Target, 5-formyltetrahydrofolate cyclo-ligase from Alphaproteobacteria: MSDHDIDTEKAAARKAAHARRAEAHARSEPDASRLLASTLAEYRGLPLSGYLAIRSEIDPLPAMSEAAAYGPVGVPVIPGPAQPLKFARWTPETELVKGTFGAMVPADPEYFEPEVVIVPLVAFDARGGRLGYGGGFYDRTLELLRSRRRTIAIGFAYDEQQAGSIPLEPTDQPLDLLVTQSRILRF

Starting nanobody, numbered sequentially along the chain: QVQLVESGGGLVQTGDSLRLSCAASGRTARLYVMGWFRQAPGKERELVAAIDLYEDLTYYADFAKGRFTISRDNAKNMLYLRMSSLKPEDTAVYYCAAARYAAVIFTVAAVQYWGQGTQVTVSS

The site combined a helical face of the target (D7, R14, K15, H18, R21) with loops bearing I54, R55, S56, T100, F101 and Y133. The binder's CDR1 and CDR2 met the helical face and parts of the loops, while CDR3 lay mainly along the loops. All structures and changes in binding were predicted by computation, and none was checked experimentally. Each variant was compared with its parent, the best design up to that point.

## Variant 1: F106P

Binder F106, in CDR3, packed against target T100 and hydrogen-bonded to it through the backbone. In silico, F106P raised affinity, and the variant became the parent. P106 had no stable contact, but the pose shifted. Binder A102 and A103 gained backbone hydrogen bonds to target R55 and V104 reached target I54, while V33 and A50 left target F101. Proline restricts the backbone and may have favored this new loop arrangement.

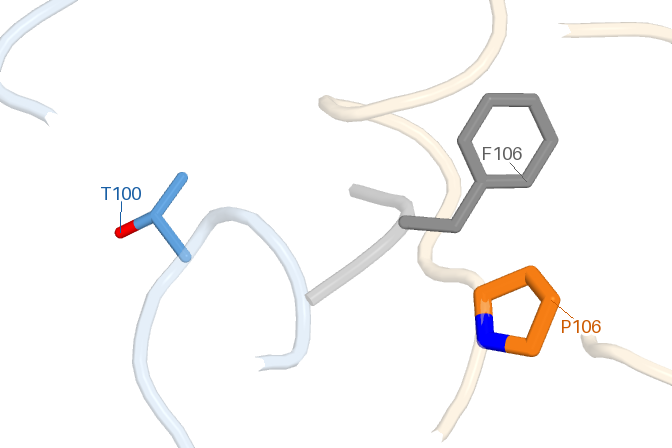
F106P beside target T100, with the old side chain in gray, the new one in orange and the target in blue. The close-ups each come from a single predicted structure, whose polar contacts are dashed; a bond that most other predictions lack is treated as absent in the text.

## Variant 2: Y32F

Binder Y32, in CDR1, packed against target R14, H18 and Y133 and hydrogen-bonded to H18. With Y32F, the modelled binder ended up binding worse, and the parent was kept. F32 retained only Y133, and binder E55 also lost its packing on H18. The missing hydroxyl had probably anchored the ring against the polar helix.

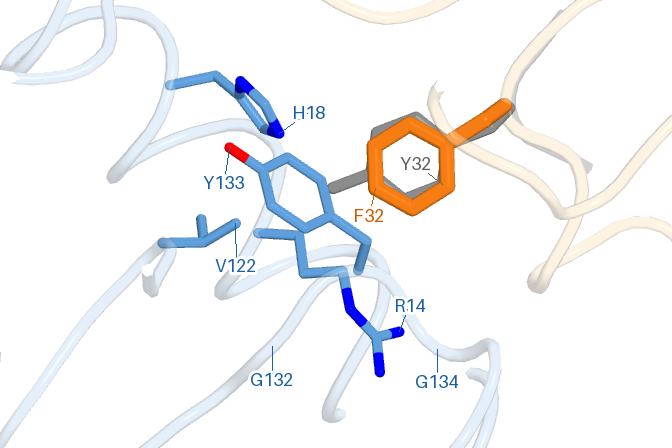
Y32F among target R14, H18, V122 and G132 to G134.

## Variant 3: L57H/A102P/A103V

Binder L57, in CDR2, packed against target R55. In CDR3, A102 and A103 bonded to R55 through their backbones, and A102 also touched target Y133. The computed result was a probable improvement, and all three changes were carried forward. H57 and V103 preserved their predecessors' contacts, while P102 gave up its hydrogen bond and packed against both target I54 and Y133. A stiffer, more hydrophobic loop may have suited this patch, although no single change could be credited.

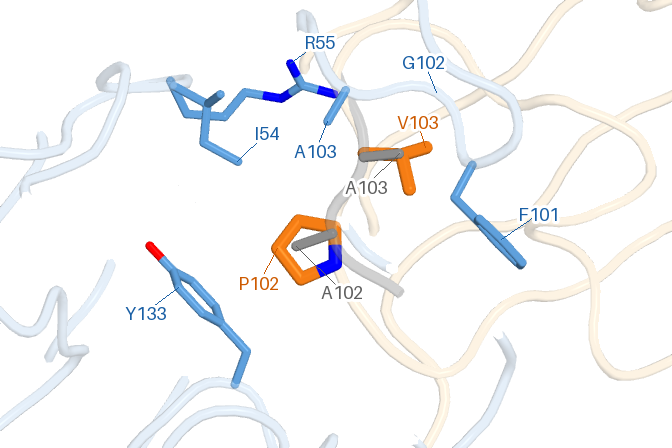
A102P and A103V near target I54, R55, F101 to A103 and Y133.

## Variant 4: R30S/I105M/T107P

Binder R30, in CDR1, formed a salt bridge with target D7. In CDR3, I105 packed on target K98 and bonded to the G102 backbone, while T107 touched K98 and T100 and bonded to the T100 backbone. The variant was predicted to lose much affinity and was set aside. S30 made no stable contact, M105 kept only K98, and P107 lay against target F101 and G102. Any of the lost polar interactions could have contributed.

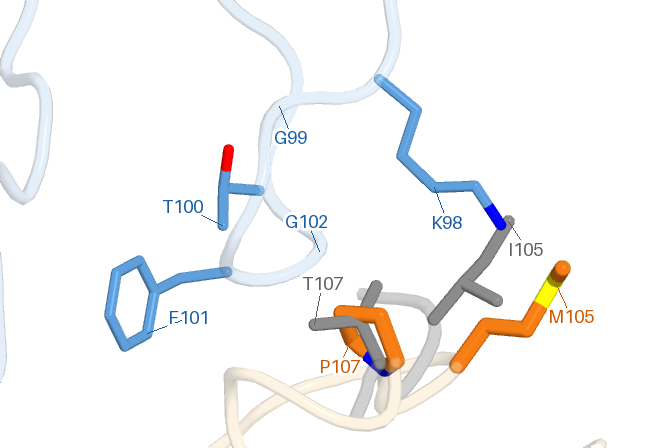
T107P and I105M along target K98 to G102.

## Variant 5: R100T

Binder R100, in CDR3, only grazed target Y133 and G134. R100T left the predicted interaction essentially undisturbed, and the parent stayed. T100 was similarly peripheral, brushing the same residues and target G135, so the long, charged side chain apparently added little.

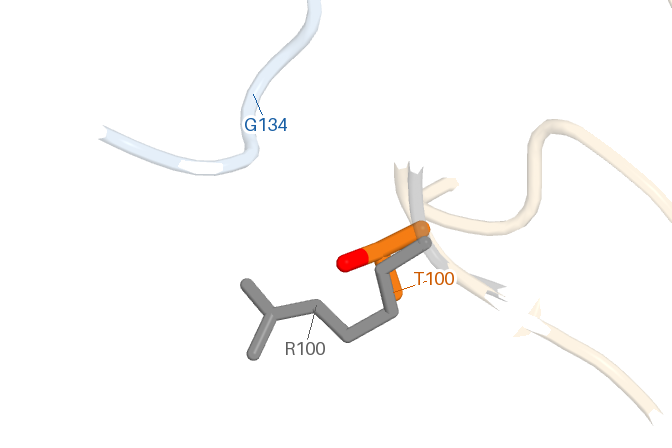
R100T near target G134.

## Variant 6: A29S/P102F/I105E

Binder A29, in CDR1, packed against target D7, P102 against I54 and Y133, and I105 against K98, with a backbone bond to G102. In silico, the combination lowered affinity and was dropped. E105 formed a salt bridge with target K98 and F102 added contact with R55, but S29 merely skimmed the helix. The backbone bonds from binder positions 103 and 105 disappeared, and the new contacts may not have compensated for a disturbed CDR3.

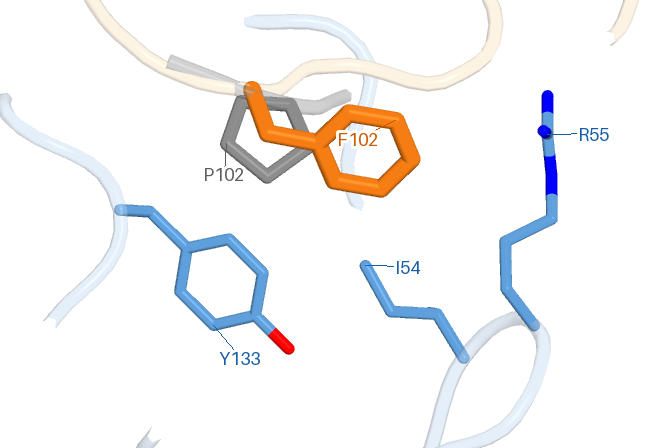
P102F against target I54, R55 and Y133.

## Variant 7: T107P

Binder T107 packed against target K98 and T100 and hydrogen-bonded to the T100 backbone. With T107P alone, the binder was expected to bind worse, and the parent was retained. P107 again contacted target F101 and G102. Proline cannot donate a hydrogen bond, which probably explained this loss and part of the larger one in variant 4.

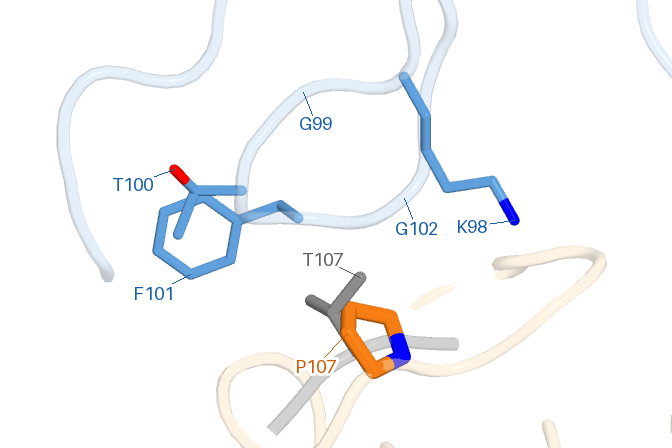
T107P beside target K98 to G102.

## Variant 8: R27K

Binder R27, in CDR1, formed a salt bridge with target D7. R27K was a probable wash in the model and was not adopted. K27 lost the bridge and only brushed target H4, suggesting that this ion pair contributed little.

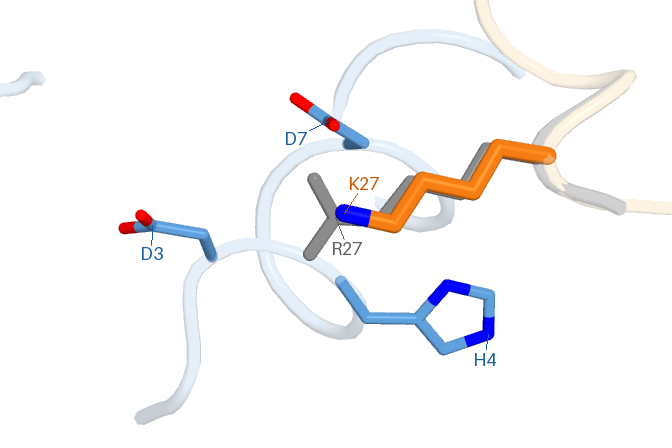
R27K near target D3, H4 and D7.

## Variant 9: H57S

Binder H57 packed against target R55. The H57S variant was predicted to gain affinity and became the parent. S57 still touched R55, and binder V103 gained packing on target G102. A small polar side chain may have left more room around the arginine, although the contacts did not establish this.

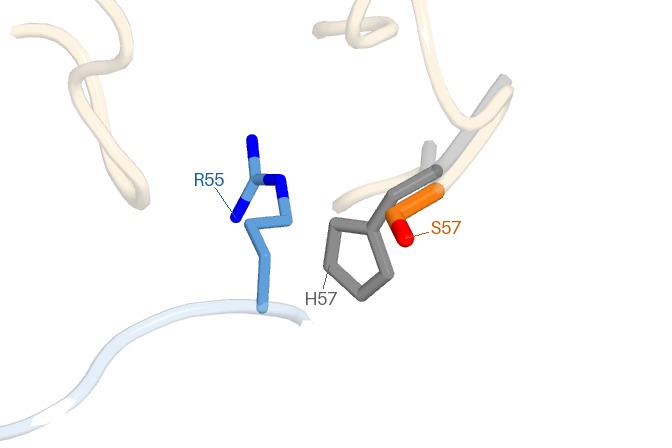
H57S next to target R55.

## Variant 10: E55Y

Binder E55, in CDR2, hydrogen-bonded to target H18 and S56 and formed a salt bridge with R21. E55Y severely undermined the predicted interaction and was rejected. No reliable pose emerged, so the new contacts were unknown. A bulky, neutral ring presumably could not replace the carboxylate in this polar network.

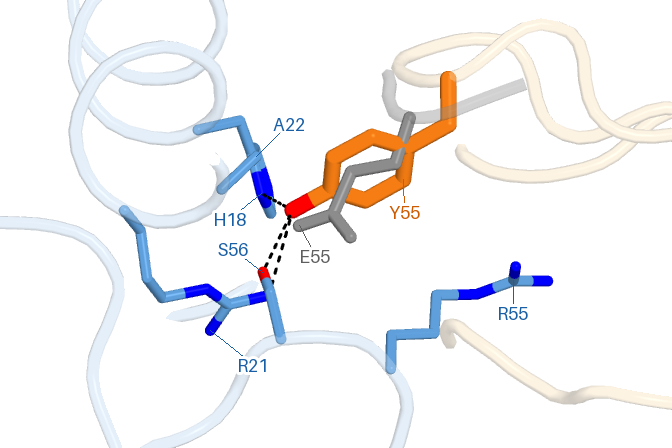
E55Y with target H18, R21, A22, R55 and S56.

## Variant 11: A110N

Binder A110, in CDR3, packed against target F101. In silico, A110N lowered affinity, so alanine stayed. N110 added a hydrogen bond to the target F101 backbone, but binder V103, T107 and A109 lost packing on target G102, T100 and F101, respectively. The larger, polar side chain probably unsettled its neighbors.

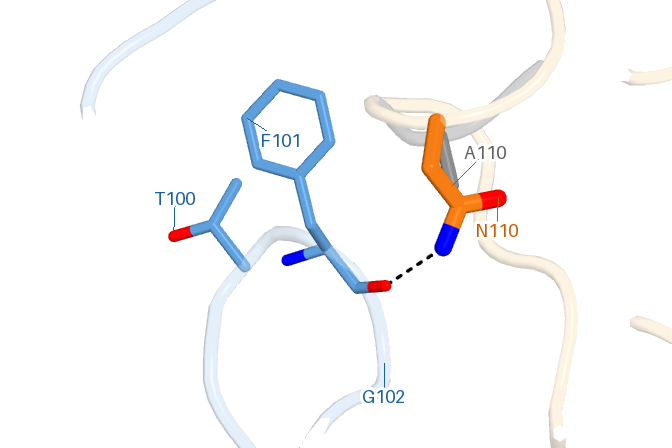
A110N beside target T100, F101 and G102.

## Variant 12: R30S/R100T/T107P

Binder R30 packed on target D7, R100 grazed Y133, and T107 packed on T100 and bonded to its backbone. The modelled binder ended up binding worse, and the parent was kept. S30 disengaged, binder T100 stayed peripheral, and P107 lay on target F101 and G102. Binder V103 lost its bond to target R55, while new hydrogen bonds formed to target K15 and F101. T107P, unfavorable on its own earlier, could have accounted for the decline.

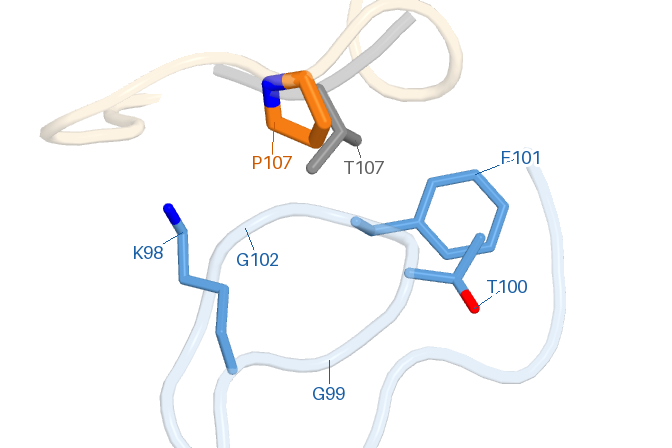
T107P with target K98 to G102.

## Variant 13: S57H/I105M/T107P

Binder S57 packed on target R55, I105 on K98, and T107 on T100, to which it also hydrogen-bonded. The computed outcome was a large impairment, and the variant was discarded. H57 had no stable contact, M105 bonded to target K98 through its backbone, and P107 again traded target T100 for F101 and G102. Binder V104 and A109 also lost packing. As in variant 4, altering positions 105 and 107 together may have loosened CDR3's hold on this target segment.

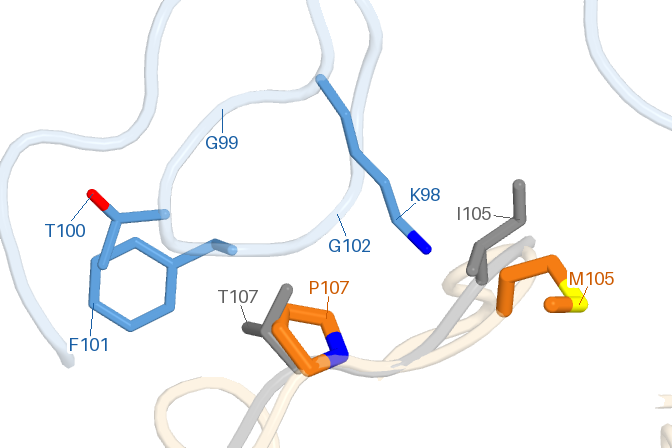
T107P and I105M against target K98 to G102.

## Variant 14: T107A

Binder T107 packed against target T100 and bonded to its backbone. The T107A variant was predicted to lose affinity and was not kept. A107 touched only target F101, and binder V103 lost contact with target G102. Alanine and proline had both forfeited the bond to T100, pointing to the missing threonine hydroxyl rather than proline's rigidity alone.

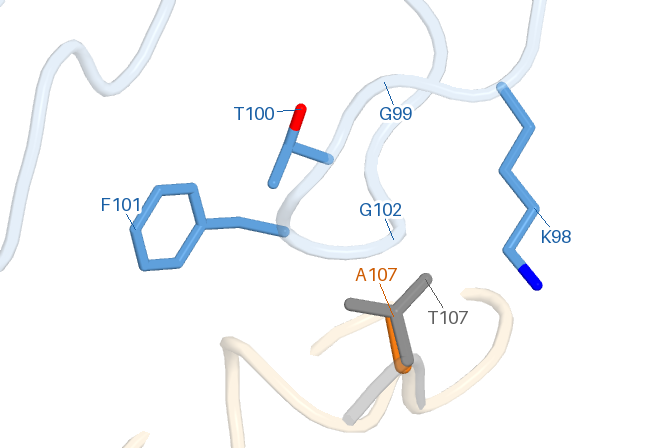
T107A alongside target K98 to G102.

## Variant 15: S57H/A99I/I105M

Binder S57 packed against target R55 and I105 against K98, while A99, in CDR3, had no stable contact. These changes left the predicted interaction about the same, and the parent stayed. H57 hydrogen-bonded to target R55, M105 exchanged K98 packing for a backbone bond to G102, and I99 remained off the interface. Gains and losses may have offset each other, and M105 appeared tolerable with T107 in place.

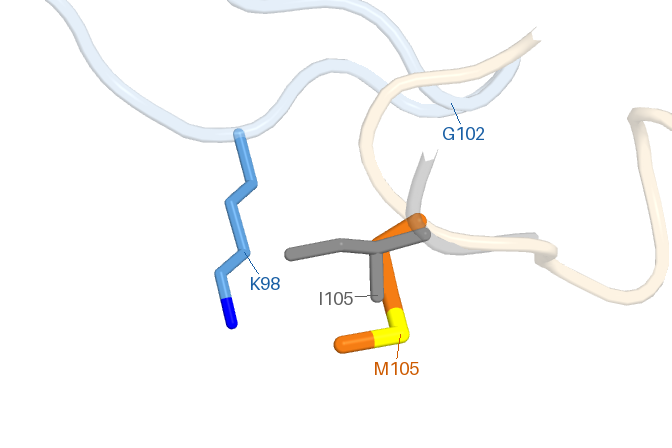
I105M near target K98 and G102.

## Final design

Variant 9 was the best overall. It carried L57S/A102P/A103V/F106P and was predicted to bind far better than the start, with a confidently modelled interface.

Final sequence: QVQLVESGGGLVQTGDSLRLSCAASGRTARLYVMGWFRQAPGKERELVAAIDLYEDSTYYADFAKGRFTISRDNAKNMLYLRMSSLKPEDTAVYYCAAARYPVVIPTVAAVQYWGQGTQVTVSS

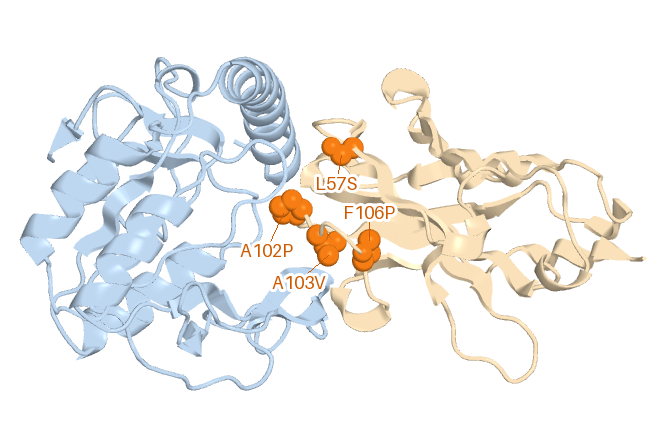
The final complex, with the target in pale blue, the binder in pale orange and the changed side chains as orange spheres.

The predictions favored polar anchors on the target: the hydroxyl of binder Y32 at H18, the carboxylate of E55 among H18, R21 and S56, and the hydroxyl of T107 at the T100 backbone. Target R55 was held by a salt bridge from binder D52 and by the V103 backbone, with serine favored over histidine at binder position 57 when changed alone.

The favored CDR3 had proline at 106, hydrophobic P102 and V104 against target I54, and a small alanine at 110 against target F101. Binder positions 27 and 100 tolerated the changes tried. The predictions argued against removing the anchoring hydroxyls, replacing E55 with a neutral aromatic ring, or adding polar contacts at the expense of CDR3's existing fit.